Client: How does a small helical binder grip a site made largely of loops, where greasy side chains, charges and exposed backbone lie side by side? My target is an arrestin-like N-terminal domain-containing protein.

Target sequence: MPADITIEVDYQNTQFTPGDTISGKLRWQAPRGENKIALRLFWFTSGRGTQEVEVIDELSWSTSQGSANFSFPLPHEPYSFAGSLIELTWALDAVFLPSEEASERFEFDLTPDGQKISLSPVQTAKTKEKKNKWFSVTNNRA

Starting minibinder: METEKEIIESSPLLKFLRKMIREKYGDHEEIEEIIEEYLKAIKEGFAGNEEKAKAYEEEVEKLKKELEK

Structure prediction before any mutation:
């Protein structure tokens, strides 16, 4: 049987506020030789600056296949945001252990009102050439 | 119970900024731009909570002083 992981967050909700709980159902079928899956709650930064990752909580199951309900209370900070220099992203990551060769990720927002925080450019606008104002990469078939 | 200031001082966002400063990531101007973007994110996240926003500004000011060393 091929490896498979499905993370089903309740209501397909991607927008959370402090004090919420992210919950849902995890279904999995491990590749041959693996009988443990971990589900990790974490945040990470991308863009400029040092790369930060912090795992907040983890659940694990020691079976080669199954399904389970999960529930993680969310902390009050940090808030997620999409800035021109830095993005901070919250996620669930499900991964078979010990190899970590197959995984699945669910990204979400954690903000005070549940709405994505998108920041206008700060002082870095001078480094951006105007010739890139419609840098078309193609349609969205990717 | 922890005070608002103690909670903010342990904030993961401030921890990230302190790490950048201590590791001397980039030049001074680049670090300041990143700090300002984080402060903007904090202020937007705490819109309507001026006390918390001010506490964050105070901690950011301390970090800027560290940067000047």

Consultant: It has to cover nonpolar surface while finding partners for the polar groups it buries. Every structure and binding effect here comes from a model's prediction and assessment of the interface, not from measurement.

Client: What does Y25V+A41R do in the binder?

Consultant: These loop and helix 3 positions have no assignable contacts, since the starting design has no reliable placement. The mutant ranks lower and is dropped. It is equally unsettled, so contacts offer no explanation.

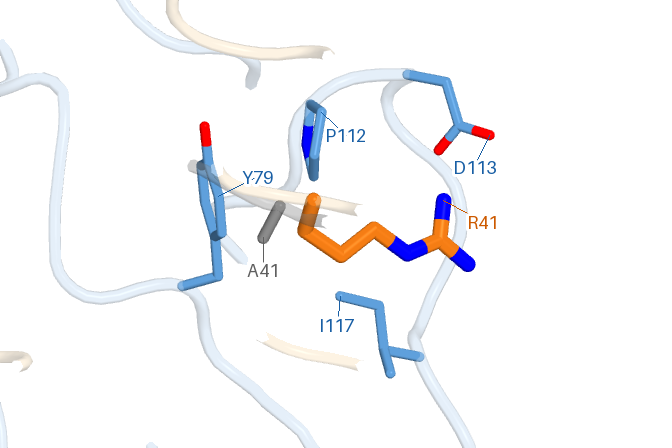
A41R near target Y79, P112 and I117, with the old binder overlaid on the new pose, the old side chain gray, the new orange and target residues blue. The close-ups each come from a single predicted structure, whose polar contacts are dashed; the text counts only contacts that most of the models share.

Client: And Y38M+K40Q, in helix 3?

Consultant: From that same uncertain start, this mutant ranks higher and becomes the parent sequence. Q40 rests against target L119, while M38 only grazes target F81. Either mutation could be responsible.

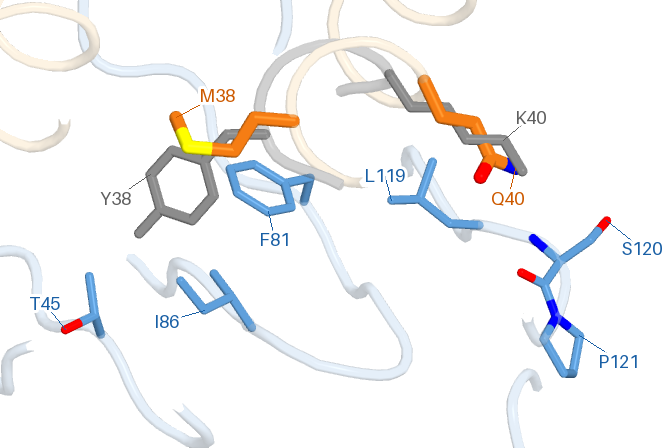
Y38M+K40Q beside target F81, I86 and L119.

Client: What about I34F?

Consultant: I34, in helix 3, touches target I86. The mutant underperforms in silico, so isoleucine stays. The binder loses its clear placement, perhaps because the ring is awkward to accommodate.

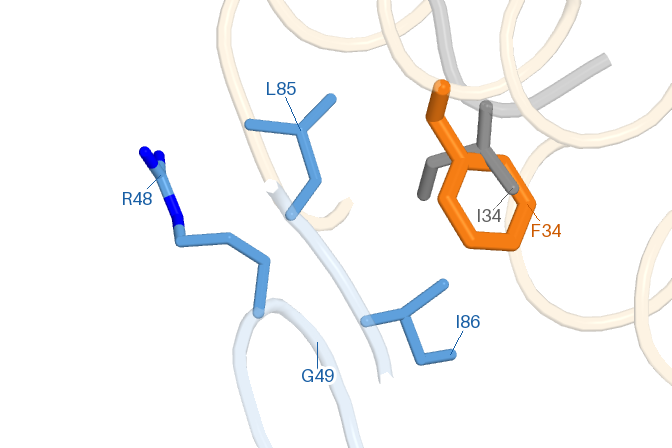
I34F near target R48, L85 and I86.

Client: E33A, next door?

Consultant: E33 forms a salt bridge with target R48. The ranking hardly moves, and the parent sequence stands. Alanine just brushes target L85, suggesting that the bridge is dispensable.

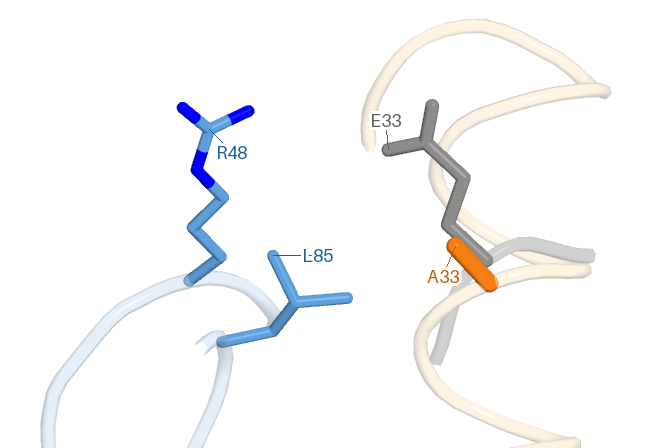
E33A with target R48 and L85.

Client: How does M20Q+E33D fare?

Consultant: M20, in helix 2, lies against target G49 and T50, and E33 has its bridge. The pair comes out ahead in the prediction and is kept. Q20 preserves those contacts and hydrogen-bonds to the target's T50 backbone, while D33 meets target T124. An amide plausibly suits this exposed loop, though its effect is not isolated.

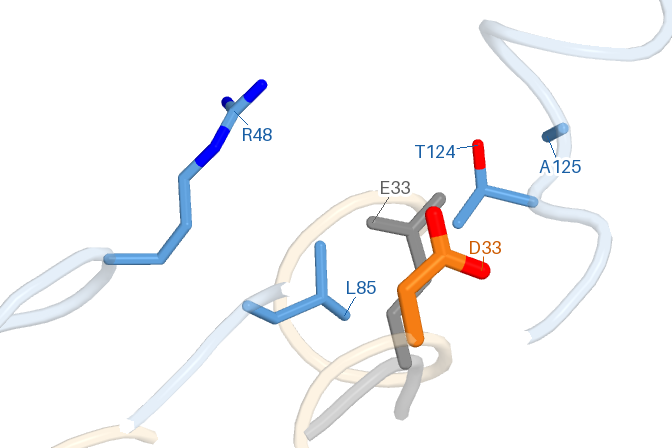
E33D near target R48 and T124.

Client: And L17F+E30Q+F46Y?

Consultant: L17, in helix 2, has no steady partner. In helix 3, E30 pairs with target R48, and F46 touches target E77 and Y79. This is expected to be a stronger binder, and all three carry forward. F17 reaches target F81, Q30 hydrogen-bonds to target R48, and Y46 adds a hydrogen bond to target E77. Aromatic packing and the new hydroxyl may both contribute.

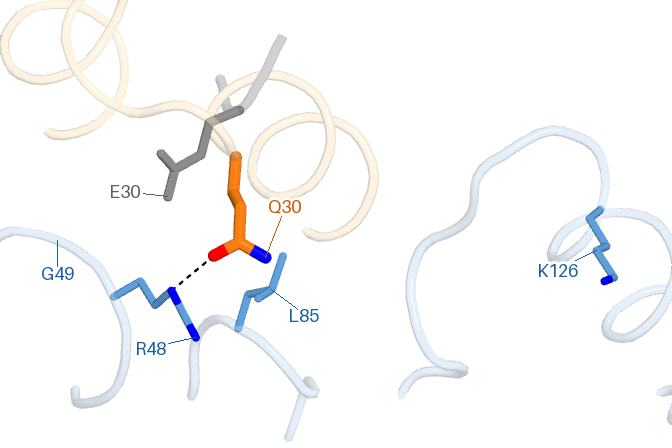
E30Q beside target R48 and G49.

Client: What happens with I34D+M38L?

Consultant: I34 sits against target L85 and I86, and M38 skims the latter. The mutant ranks far lower and is discarded. D34 hydrogen-bonds to target S84, and L38 contacts target F81, I117 and L119, but binder E37 loses its bond to the target's L85 backbone. Placing a charge beside greasy residues is a likely cost.

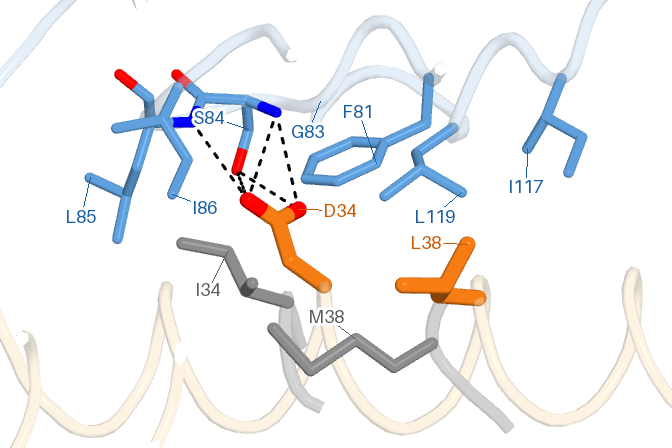
I34D+M38L near target F81, S84, L85 and L119, with the old binder overlaid on the new pose.

Client: F16E+Q30E?

Consultant: F16, in helix 2, covers target T45 and E52, while Q30 bonds to target R48. This falls far behind in the prediction, so neither is kept. E30 regains its salt bridge, but E16 sits close to the target's E52, where like charges probably repel.

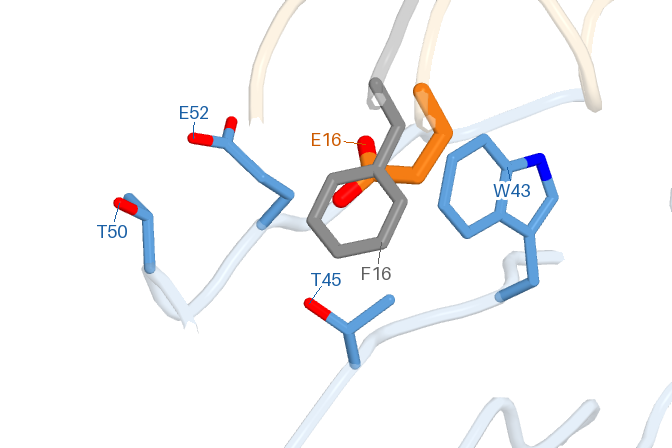
F16E with target W43, T45 and E52.

Client: And F16E+Q40K?

Consultant: F16 starts as before, and Q40 touches target L119. The mutant underperforms badly in silico and is set aside. It has no dependable pose to interpret, although sharing F16E with the previous mutant casts suspicion on that glutamate.

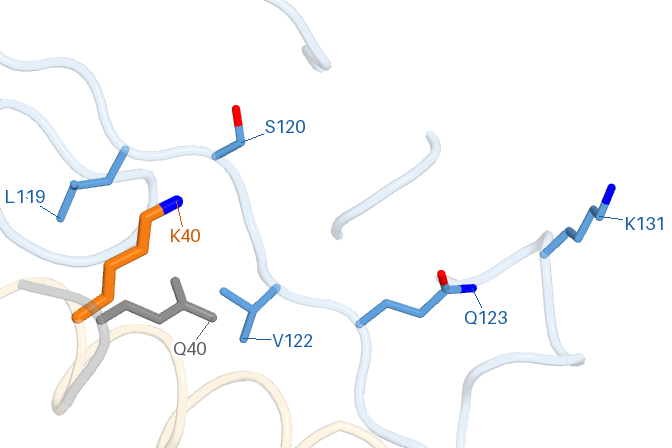
Q40K near target L119, S120 and V122.

Client: What about Y25I+E44K?

Consultant: Loop residue Y25 has no lasting contact, and E44, in helix 3, leans on target I117. Together they rank higher, giving a new parent sequence. I25 also lacks a steady partner, while K44 keeps that packing and bonds to the target's S118 backbone. Binder Q40 gains a bond to the target's S120 backbone, so recognition of this loop may explain the improvement.

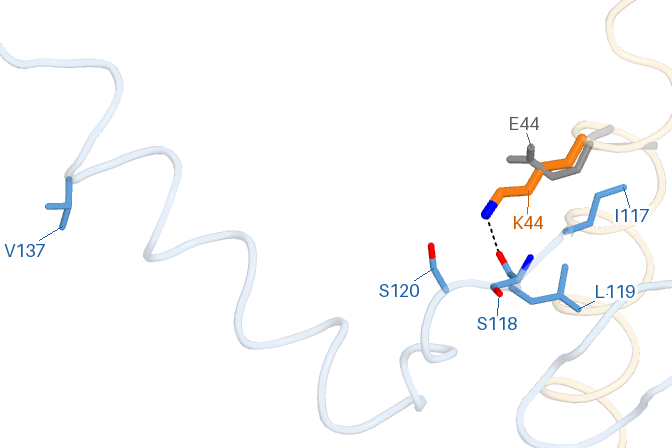
E44K beside target I117, S118 and S120.

Client: D33E+I34F+A47P?

Consultant: D33 touches target V122, I34 touches target L85, and loop residue A47 has no regular partner. A weaker binder is expected, and the parent sequence stays. E33 bonds to target T127, F34 meets target L85 and I86, and P47 reaches target P112. However, binder E37 loses its packing against target I86, possibly crowded by the ring.

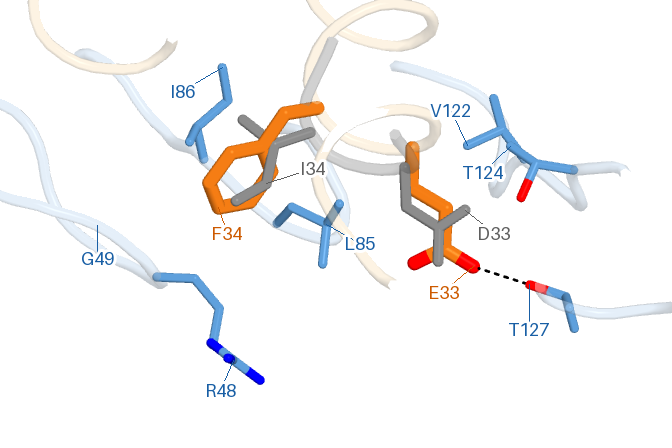
D33E+I34F with target L85, I86, V122 and T127.

Client: How about F16L?

Consultant: F16 now contacts target T45, E52 and I86. The prediction is roughly a tie, and phenylalanine is retained. Leucine lies against target W43, T45 and E52, suggesting that a nonpolar side chain suffices without a ring.

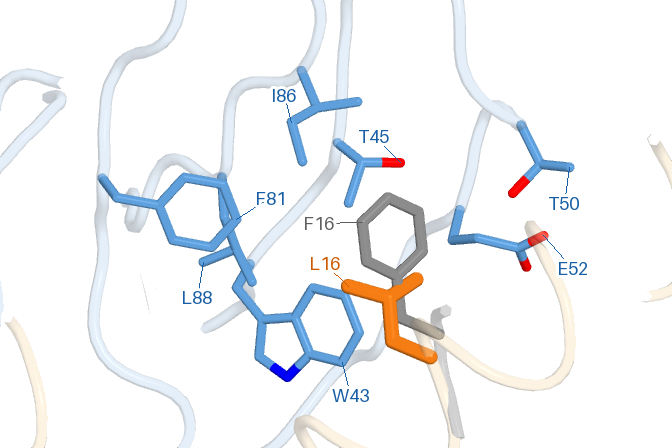
F16L among target W43, T45, E52 and I86.

Client: And E32L?

Consultant: E32, in helix 3, makes no consistent target contact. The mutant outperforms the parent sequence in silico and replaces it. L32 makes none either, but binder P12, K15 and Q20 gain contacts with target W43, E52 and R48 respectively. The effect appears indirect, and its cause is unclear.

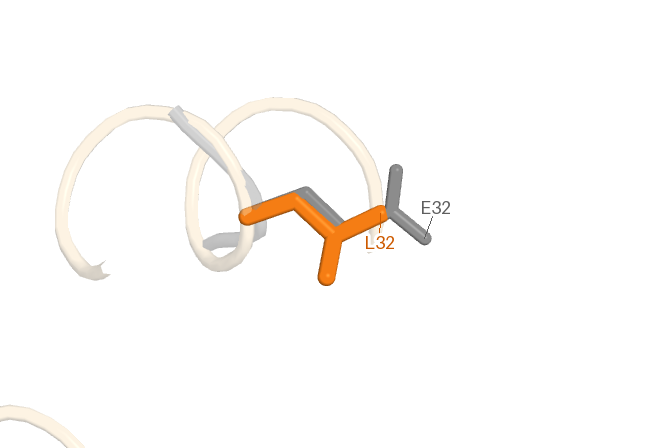
E32L, with the old binder overlaid on the new pose and no target residue close enough to draw.

Client: What does L13F do?

Consultant: L13, in helix 2, nestles against target Y79 and F81. The mutant ranks much lower, so leucine stays. F13 contacts target E77, P78 and Y79 instead, and binder K15 and Q20 lose their links to target E52 and R48. The larger side chain may nudge the helix out of position.

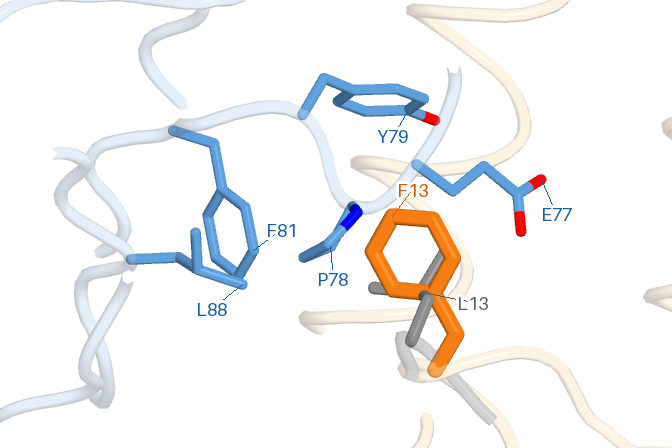
L13F beside target E77, P78, Y79 and F81.

Client: E37R+K52E?

Consultant: E37, in helix 3, hydrogen-bonds to the backbone of target S84, L85 and I86. Binder K52, in helix 4, pairs with target E77. The mutant comes out far behind in the prediction and is dropped. The pose shifts, R37 touches only target L119, and the new glutamate faces the negative target E77. Both charge reversals plausibly hurt.

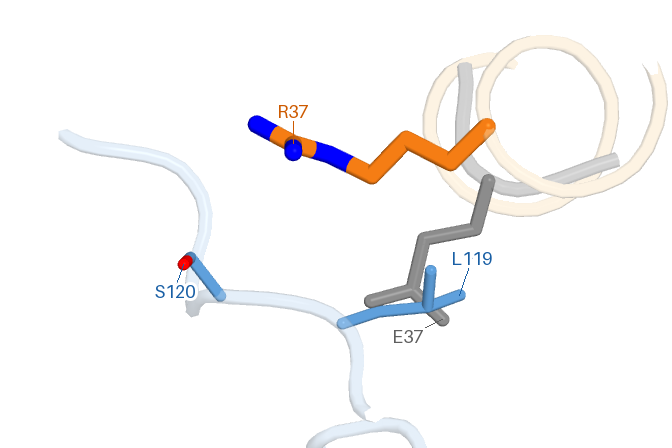
E37R near target L119 and S120, with the old binder overlaid on the new pose.

Client: And K19Y?

Consultant: K19, in helix 2, touches target T50 and forms a salt bridge with target E52. This is expected to be a much weaker binder, so lysine remains. Tyrosine still touches that glutamate but offers no charge, and binder K15 loses its bridge too. The missing charge pairing is the likely cause.

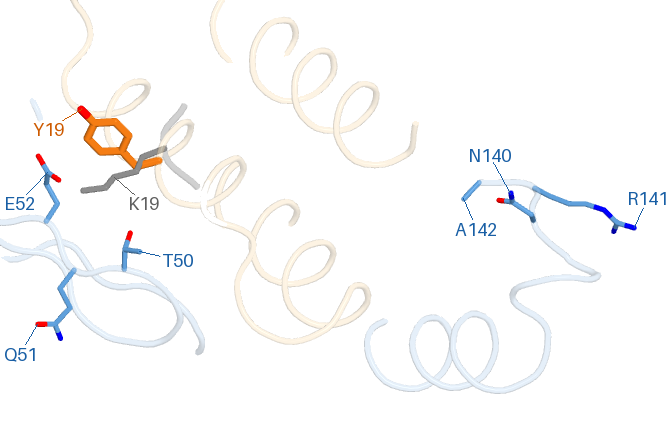
K19Y with target T50, Q51 and E52.

Client: What about K15Q+E37L?

Consultant: K15, in helix 2, pairs with target E52, and E37 holds the target's S84 to I86 backbone. The mutant ranks far lower and is not kept. The binder shifts, leaving Q15 without a steady partner. L37 contacts target L85, I86, L119 and V122, but its side chain cannot hydrogen-bond. Greasy contact apparently cannot make up for the polar links lost at the two positions.

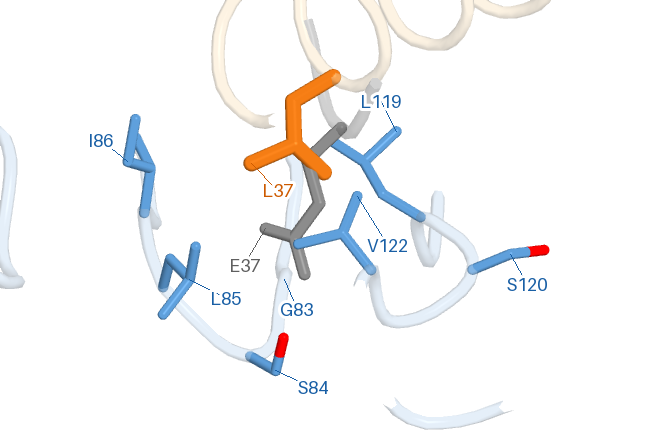
E37L among target S84, L85, I86 and L119.

Client: Which design is best overall?

Consultant: The one carrying L17F+M20Q+Y25I+E30Q+E32L+E33D+Y38M+K40Q+E44K+F46Y. It ranks far above the start and has a confidently predicted interface.

Its sequence: METEKEIIESSPLLKFFRKQIREKIGDHEQILDIIEEMLQAIKKGYAGNEEKAKAYEEEVEKLKKELEK

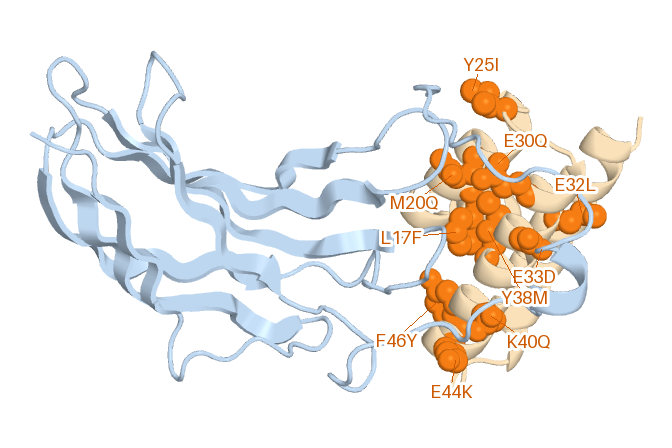
The final complex, with the target pale blue, the binder pale orange and side chains that differ from the start as orange spheres.

Client: So what does this target want from a binder?

Consultant: The predictions favor polar side chains that meet its loop backbones: glutamate at binder position 37 for target S84 to I86, glutamines at 20 and 40, and lysine at 44. They also favor lysines at 15 and 19 facing target E52, with binder Y46 and K52 facing target E77. Of these, only position 19 is tested alone.

For packing, they favor leucine at binder position 13 and phenylalanine at 17 against target F81, phenylalanine or leucine at 16, and isoleucine at 34 against target L85. They disfavor phenylalanine at 13 or 34 and tyrosine at 19. Judging from combined mutations, they also argue against acids at 16 or 34, and against giving up the glutamate at 37.